Target, a Fis family transcriptional regulator from Alteromonadales (possibly one domain of it): MRKTDKKLDNNIRKILNEVCETALSQVEGFIWLTHQVSYDNFPETLYIMCAFEFNNDLDEAKRLKKDKLISDLICKKLAHINIKIKADKQVGFDTQQNCDSQNNGNWLQRLKLKR

Starting binder, an antibody Fv with heavy chain (H:) and light chain (L:): VH: QVQLVESGGGVVQPGRSLRLSCAASGFTFSDYGDHWIRQSPGKGLEWVAIINYFNGYEYYADSVKGRFTISRDNSKNTLYLQMNSLRAEDTAVYYCAKDVGSNGDLRSSKFVWGQGTTVTVSS VL: DIQMTQSPSTLSTSVGDRVTITCRASQSIRKRLAWYQQKPGKAPKLLIYKASNLESGVPSRFSGSGSGTEFTLTISSLQPDDFATYYCQQNYIWYTFGQGTKLEIK

Co-folded model of the target and the binder:
Amino acid sequence: MRKTDKKLDNNIRKILNEVCETALSQVEGFIWLTHQVSYDNFPETLYIMCAFEFNNDLDEAKRLKKDKLISDLICKKLAHINIKIKADKQVGFDTQQNCDSQNNGNWLQRLKLKR
Amino acid sequence: QVQLVESGGGVVQPGRSLRLSCAASGFTFSDYGDHWIRQSPGKGLEWVAIINYFNGYEYYADSVKGRFTISRDNSKNTLYLQMNSLRAEDTAVYYCAKDVGSNGDLRSSKFVWGQGTTVTVSS
Amino acid sequence: DIQMTQSPSTLSTSVGDRVTITCRASQSIRKRLAWYQQKPGKAPKLLIYKASNLESGVPSRFSGSGSGTEFTLTISSLQPDDFATYYCQQNYIWYTFGQGTKLEIK
Repeated sequence: MRKTDKKLDNNIRKILNEVCETALSQVEGFIWLTHQVSYDNFPETLYIMCAFEFNNDLDEAKRLKKDKLISDLICKKLAHINIKIKADKQVGFDTQQNCDSQNNGNWLQRLKLKR
Repeated sequence: QVQLVESGGGVVQPGRSLRLSCAASGFTFSDYGDHWIRQSPGKGLEWVAIINYFNGYEYYADSVKGRFTISRDNSKNTLYLQMNSLRAEDTAVYYCAKDVGSNGDLRSSKFVWGQGTTVTVSS
Repeated sequence: DIQMTQSPSTLSTSVGDRVTITCRASQSIRKRLAWYQQKPGKAPKLLIYKASNLESGVPSRFSGSGSGTEFTLTISSLQPDDFATYYCQQNYIWYTFGQGTKLEIK
């Protein structure tokens, strides 16, 4: 990873940590988020995955538009550092319940399959 | 078979800095979550910081945010805690800990603990 | 930060007694609560995770219950090895520990 890519990645992590803390306090059942990126084709390769604990938690969050609250906050915060993403393609939602049942709890394996 | 050994504790004056180290054997840090937890007579157990093993996301307790930095060097199999602007209330035994629960579960409560290193902040 | 309040702070009791320790969270933590046992000079040992699940190797006399803001650790028949300090810990928004409950010989 190039030095400039490392600095950019650090800035993205800081922004997304703020989103994660907000979502933890405001969205029931949200547990964490992460990102994947290839800096060879940035920002189109930036993908943010938001994890909920149970499938019912995610279903309820979608019913209450809390998934949109999270994706809108991600887009807003990234725009402050001149990163524009398309939320419908670059923000995804998943559950620990499905990771446990389909990947034996292995998020690294599961995230490789989601792009 | 995982062992964790902390070092770098000592007695320092308020406002000074200290860097703690945690050496691991029997595994690589990149396989597990990494934590600093402290224990003091006055406040008991208190988590301090976490670094996510696979994506490097850092999280801090409010009491240390902006003053402490967690980091790791996977080539040395070592976890660090840089402690700046130390205060008397930072006096504690500092443990490093590895989350051995499951991949990606940042908040498993299943830890392997080190023996601890003592930090005393006093005039 | 989510505050965790344990009660009692100290409990004097006898071998064979049923012991109940409570933990209250300042806001809902759903079932994201763990119980630890700690003896002097030792690291904490996990007993219960996700409010009610017994960790492997922990005697069945230990049990946990609760959800939301109220949680209970129960020891059904106290053994000599159970005299220790007990901590609850939320892991819903990072980690917060309770102040501990010291279980002493009466």

Residues are numbered sequentially along each chain. The structures and binding effects described here are believable, but they are all computed, not measured.

**Where does the starting binder sit?**

It covers a mixed surface. Target Trp32, Leu108 and Leu111 offer greasy, partly aromatic ground, target Arg13 adds a positive charge, and target Glu21, Glu28, Glu53 and Asp57 supply negative ones. In the starting model, heavy-chain CDR2 does much of the work: H:Phe54 lies against target Trp32 and Leu111, while H:Tyr57 reaches target Arg13, Leu16, Leu33, Thr34 and His35. In light-chain CDR1, L:Arg30 and L:Arg32 form salt bridges with target Asp57 and Glu53. This design is the first template.

**Trial 1: L:Arg30→Tyr**

What happens when the arginine at position 30, in light-chain CDR1, becomes tyrosine?

Result: Predicted affinity falls sharply, and the template stays as it is. L:Arg30 pairs with target Asp57 and rests on Glu28, whereas L:Tyr30 sits against target Glu21 in a different overall pose. A likely reason is that tyrosine brings no positive charge to an acidic part of the target.

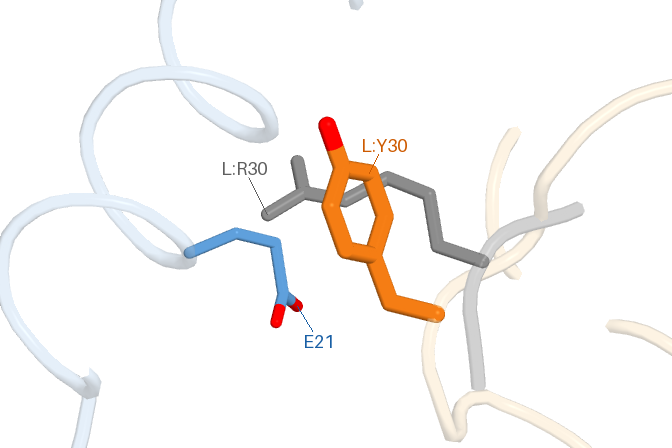
Close-up of L:Arg30→Tyr, with the old side chain gray, the new one orange and target Glu21 blue; the old binder is laid onto the new pose. Dashes in these pictures mark polar contacts in a single prediction; some don't hold up in repeat predictions, and the text doesn't count them.

**Trial 2: H:Asn52→Arg**

H:Asn52 lies in heavy-chain CDR2 and has no lasting contact with the target. Does a long, charged side chain do more there?

Result: The substitution is expected to help, and H:Arg52 joins the template. The new side chain only grazes target Trp32, so its own contacts hardly explain the gain. Elsewhere, H:Asp31 now packs against target Leu108, and H:Arg107 forms a salt bridge with target Glu53; these may contribute.

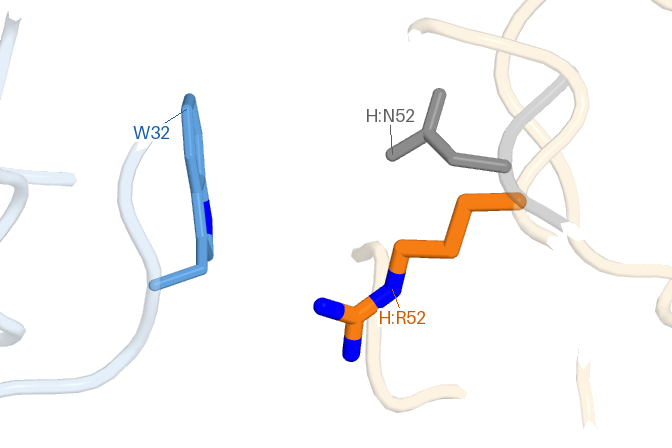
Close-up of H:Asn52→Arg with target Trp32.

**Trial 3: L:Arg32→Tyr**

Can tyrosine stand in for the second arginine of light-chain CDR1?

Result: The variant scores level with the template, so the substitution is not carried forward. L:Arg32 makes a salt bridge with target Glu53; L:Tyr32 hydrogen-bonds to the same residue and packs against it. The new contacts plausibly make up for the lost charge pairing. H:Arg52 also settles against target Trp32 in this model.

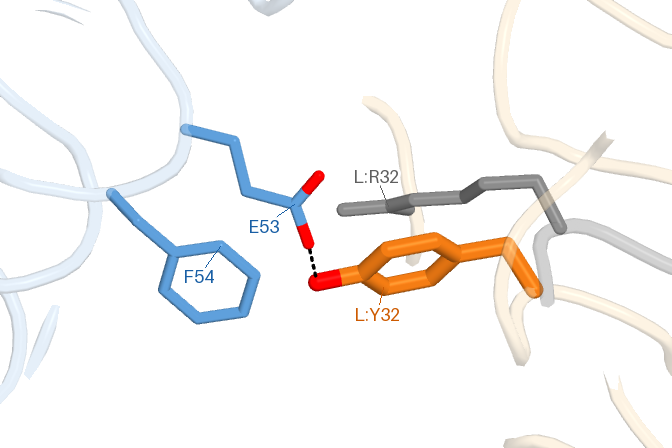
Close-up of L:Arg32→Tyr with target Glu53 and Phe54.

**Trial 4: H:Tyr59→Asn**

H:Tyr59 sits near the end of heavy-chain CDR2. What does a smaller, polar residue do in its place?

Result: It brings a predicted loss, and H:Tyr59 remains. The tyrosine packs against target Asn17; the asparagine hydrogen-bonds to target Glu21 instead. L:Trp94 gains a hydrogen bond to Glu21 too, yet the variant still falls short. Asparagine probably offers too little surface to replace the aromatic ring.

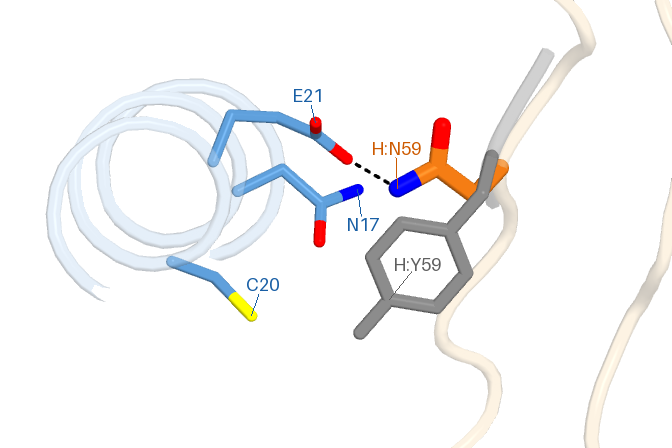
Close-up of H:Tyr59→Asn with target Asn17, Cys20 and Glu21.

**Trial 5: H:Asn55→Asp**

Asparagine and aspartate are nearly the same size, but only aspartate is negatively charged. Does that matter at position 55 of heavy-chain CDR2?

Result: The variant scores above the template and replaces it. Both residues hydrogen-bond to target Arg13 through their backbone, and both hydrogen-bond to target Thr34. With aspartate in place, the side chain of H:Arg52 also reaches the backbone of target Leu33, and H:Tyr59 hydrogen-bonds to target Asn17. A negative charge near Arg13 may be what helps, though the model shows no salt bridge between them.

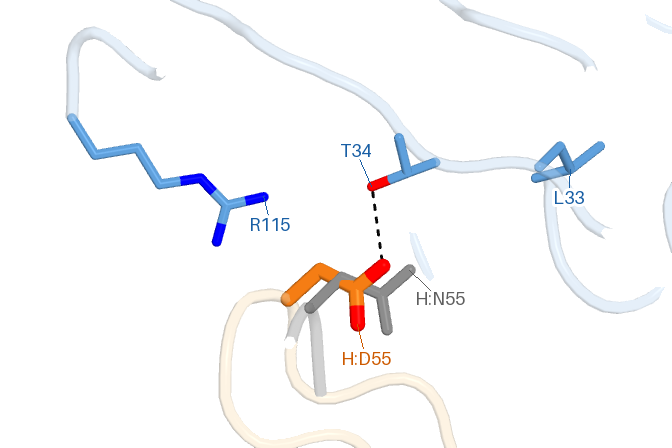
Close-up of H:Asn55→Asp with target Leu33, Thr34 and Arg115.

**Trial 6: H:Asp55→Asn/H:Gly104→Tyr/H:Leu106→Ile**

Position 55 returns to asparagine while two residues of heavy-chain CDR3 change as well. How does the combination fare?

Result: Predicted affinity falls, and none of the three is kept. H:Asn55 holds its bond to target Thr34 but loses the one to Arg13. H:Tyr104 packs against target Gly105 and Asn106, where glycine made only passing contact. H:Ile106 keeps target Trp32 but gives up Trp107. The hydrogen bonds from H:Arg52 to Leu33 and from H:Tyr59 to Asn17 also disappear. Trial 5 suggests that losing the aspartate accounts for part of the drop; the shares of the other two cannot be separated.

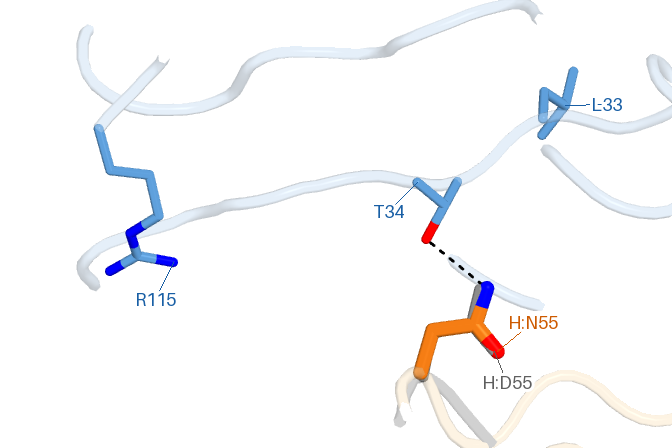
Close-up of H:Asp55→Asn with target Leu33, Thr34 and Arg115.

**Trial 7: L:Arg30→His**

Histidine is smaller than arginine and can carry a positive charge. Is that enough at light-chain position 30?

Result: This one is expected to hurt, so L:Arg30 stays. In the template, the arginine forms salt bridges with target Glu28 and Asp57; L:His30 packs against target Phe54 instead. L:Tyr92 picks up contacts with target Ile31 and Glu53, without rescuing the score. Histidine is mostly uncharged at neutral pH, which probably makes it a weak partner for these acids.

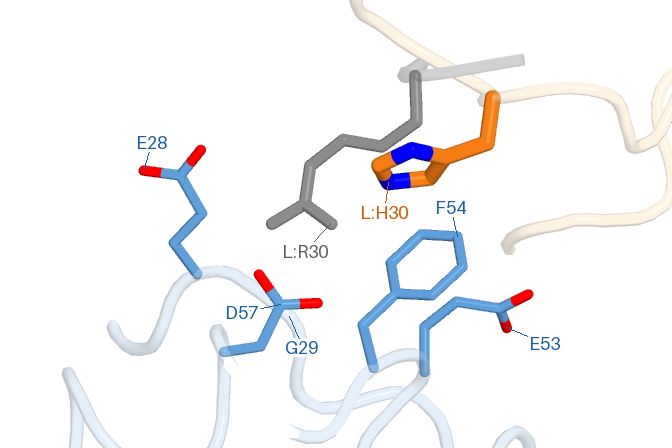
Close-up of L:Arg30→His with target Glu28, Gly29, Glu53, Phe54 and Asp57.

**Trial 8: H:Asp55→Tyr**

Hydrophobic target residues lie close to heavy-chain CDR2. Does a large aromatic residue at position 55 make use of them?

Result: A large predicted loss follows, and the template keeps H:Asp55. H:Tyr55 does pack against target Trp32, Trp107, Leu108 and Leu111, and it hydrogen-bonds to the backbone of Leu108. But the pose shifts, the aspartate's bonds to Arg13 and Thr34 go, and so does the bond from H:Arg52 to Leu33. The new greasy contacts seem not to repay the loss of a small, charged residue.

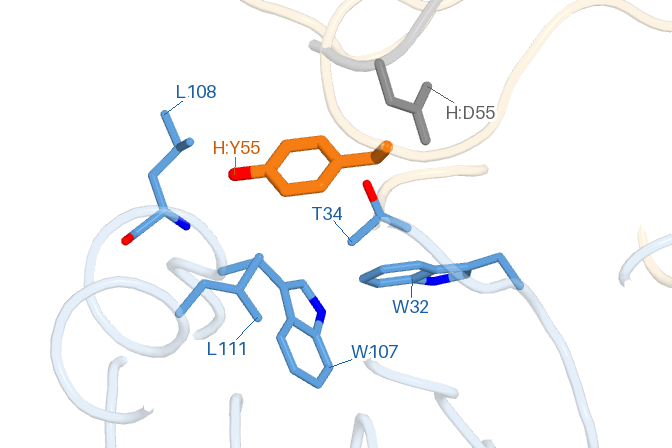
Close-up of H:Asp55→Tyr with target Trp32, Thr34, Trp107, Leu108 and Leu111; the old binder is laid onto the new pose.

**Trial 9: H:Tyr53→Glu/H:Asp105→Gly/L:Tyr92→Trp**

Three loops change together: heavy-chain CDR2, heavy-chain CDR3 and light-chain CDR3. What is their joint effect?

Result: Together they give a predicted gain, and all three enter the template. L:Trp92 packs against target Gly29, Ile31 and Glu53, which L:Tyr92 only brushed. H:Glu53 has no steady contact, like the tyrosine before it, and H:Gly105 makes only slight contact. Nearby, H:Asn103 now packs on target Trp107, and L:Arg30 adds a salt bridge with target Glu53. H:Leu106 trades Trp32 and Trp107 for Gln96, and H:Arg107 no longer packs on Ile31. The larger ring of L:Trp92 may help, but no trial isolates it.

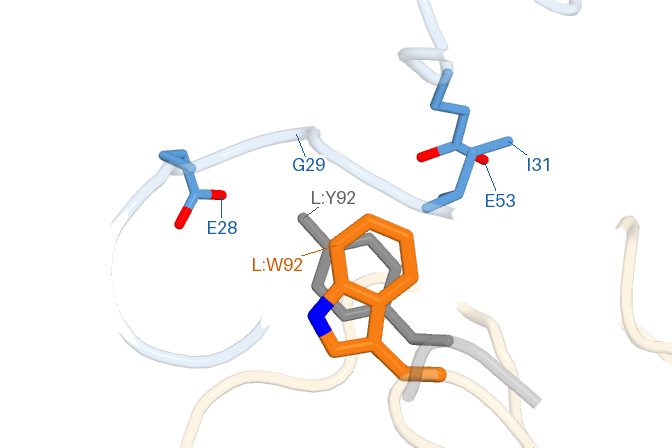
Close-up of L:Tyr92→Trp with target Glu28, Gly29, Ile31 and Glu53.

**Trial 10: H:Arg107→Tyr**

H:Arg107 lies in heavy-chain CDR3. Can an aromatic residue take over its role?

Result: The variant scores far below the template, so the arginine stays. Its side chain hydrogen-bonds to the backbone of target Ile31. The tyrosine's placement is too uncertain to read any contacts from. Loss of the positive charge may matter, but the model cannot settle it.

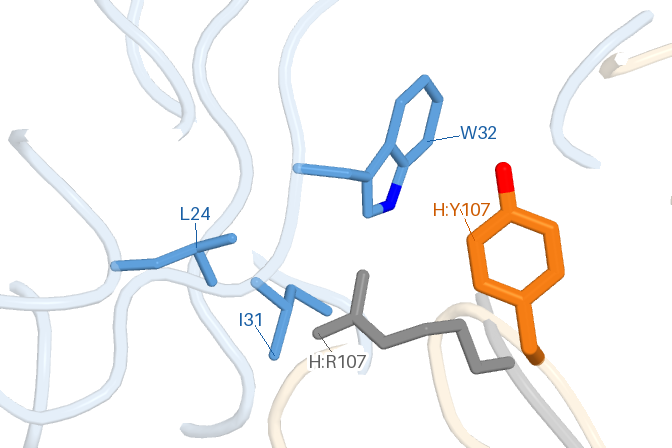
Close-up of H:Arg107→Tyr with target Leu24, Ile31 and Trp32; the variant is laid onto the template's pose.

**Trial 11: H:Asp55→Lys/H:Arg107→Phe/L:Arg30→His**

Each of these changes alters charge, one in each of three loops. What do they do together?

Result: Predicted affinity drops steeply, and all three are set aside. The pose is different. H:Lys55 merely skims target Ser38, losing the bonds to Arg13 and Thr34; H:Phe107 packs on Arg13 rather than bonding to Ile31; L:His30 holds nothing steadily, where the arginine paired with Glu28, Glu53 and Asp57. Removing two arginines that face this acidic surface is a plausible cause, but the individual shares are unknown.

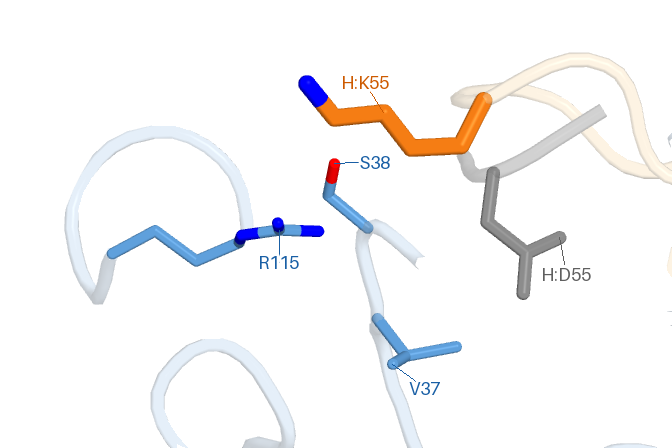
Close-up of H:Asp55→Lys with target Val37, Ser38 and Arg115; the old binder is laid onto the new pose.

**Trial 12: H:Gly56→Ser**

What does one small side chain do at position 56 of heavy-chain CDR2, where there was none?

Result: The substitution is expected to hurt, and glycine is retained. Either residue touches target Arg13 only lightly, so the local contacts do not explain the loss. Farther off, H:Asp31 leaves Leu108, H:Asn103 leaves Trp107 and L:Trp92 leaves Ile31.

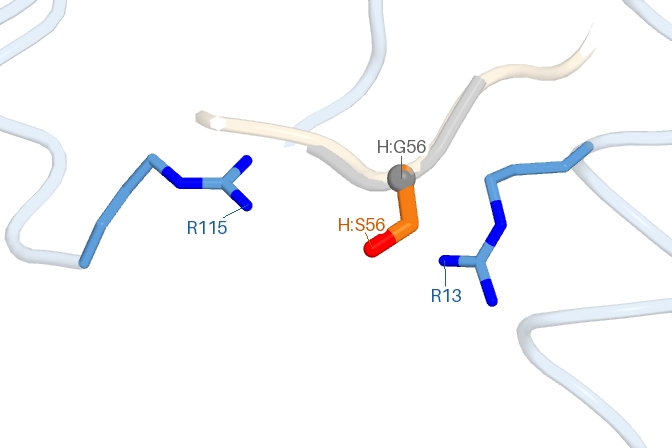
Close-up of H:Gly56→Ser with target Arg13 and Arg115.

**Trial 13: H:Arg52→Ile/H:Tyr57→Trp/H:Gly104→Asn**

Two central CDR2 positions and one in CDR3 of the heavy chain change at once. Does the interface tolerate it?

Result: A large predicted loss, with the template unchanged. None of the new side chains can be placed with confidence. At stake are the bond from H:Arg52 to the backbone of Leu33 and the broad packing of H:Tyr57, which also hydrogen-bonds to target His35. Isoleucine's side chain cannot hydrogen-bond, which may be part of the problem, but the three effects cannot be told apart.

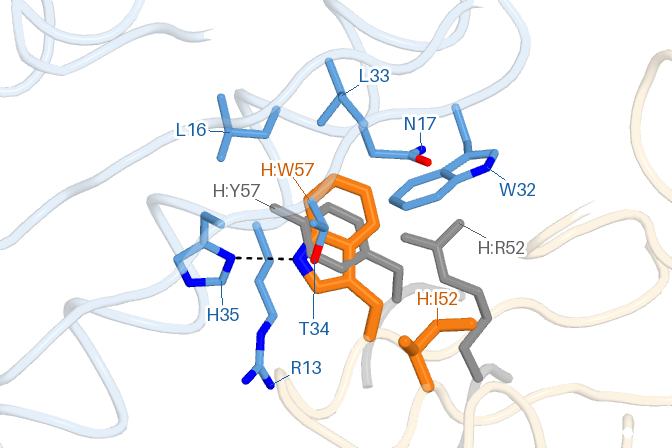
Close-up of H:Arg52→Ile and H:Tyr57→Trp with target Arg13, Leu16, Asn17, Trp32, Leu33, Thr34 and His35.

**Trial 14: H:Asp31→Trp/H:Arg52→Val/H:Asn103→Glu**

One substitution falls in each heavy-chain CDR. How does the set compare with the template?

Result: It scores far below, and nothing is carried forward. H:Trp31 packs on target Trp32 and Trp107, but H:Val52 and H:Glu103 hold no steady contact, so the bonds from H:Arg52 to Leu33 and from H:Asn103 to the backbone of Trp107 are lost. The pose shifts, and H:Tyr57 leaves Leu33. Valine, too, has no hydrogen-bonding side chain; again, blame cannot be divided.

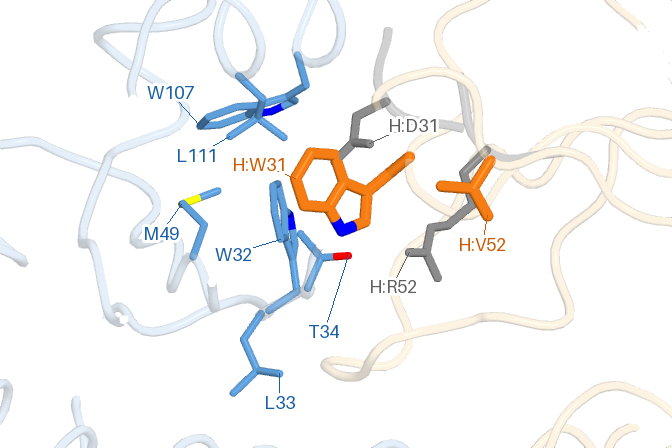
Close-up of H:Asp31→Trp and H:Arg52→Val with target Trp32, Leu33, Thr34, Met49, Trp107 and Leu111; the old binder is laid onto the new pose.

**Which design ends up best?**

The template set in trial 9 does, and it is predicted to bind far better than the start. It carries H:Asn52→Arg, H:Tyr53→Glu, H:Asn55→Asp, H:Asp105→Gly and L:Tyr92→Trp.

Best design: VH: QVQLVESGGGVVQPGRSLRLSCAASGFTFSDYGDHWIRQSPGKGLEWVAIIREFDGYEYYADSVKGRFTISRDNSKNTLYLQMNSLRAEDTAVYYCAKDVGSNGGLRSSKFVWGQGTTVTVSS VL: DIQMTQSPSTLSTSVGDRVTITCRASQSIRKRLAWYQQKPGKAPKLLIYKASNLESGVPSRFSGSGSGTEFTLTISSLQPDDFATYYCQQNWIWYTFGQGTKLEIK

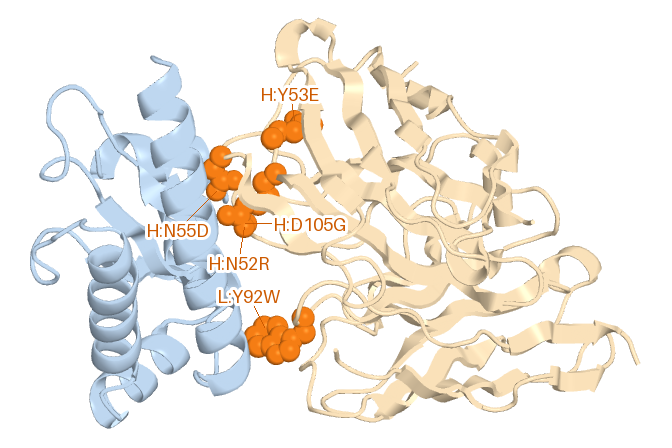
The whole complex, target pale blue and binder pale orange, with the side chains that differ from the start as orange spheres.

**What does this target want from a binder?**

The predictions favor positive charge facing the target's acids. Arginine at L:30 outscores both tyrosine and histidine, and arginine at H:107 outscores tyrosine. L:32 is more forgiving, with arginine and tyrosine level.

At H:55 they favor a small acid near target Arg13. Asparagine scores lower and bulky tyrosine far lower; lysine fails too, though only in company. At H:52, arginine beats asparagine, while isoleucine and valine appear only in losing combinations.

Tyrosine suits H:59 better than asparagine, and glycine suits H:56 better than serine. H:Tyr57 and H:Phe54 look central from their contacts, but the first is changed only within a group and the second never. Tryptophan at L:92 is promising yet unproven alone.

What to avoid, then, is giving up the arginines or adding bulk at H:55 to gain greasy contact: more packing does not ensure a better predicted score.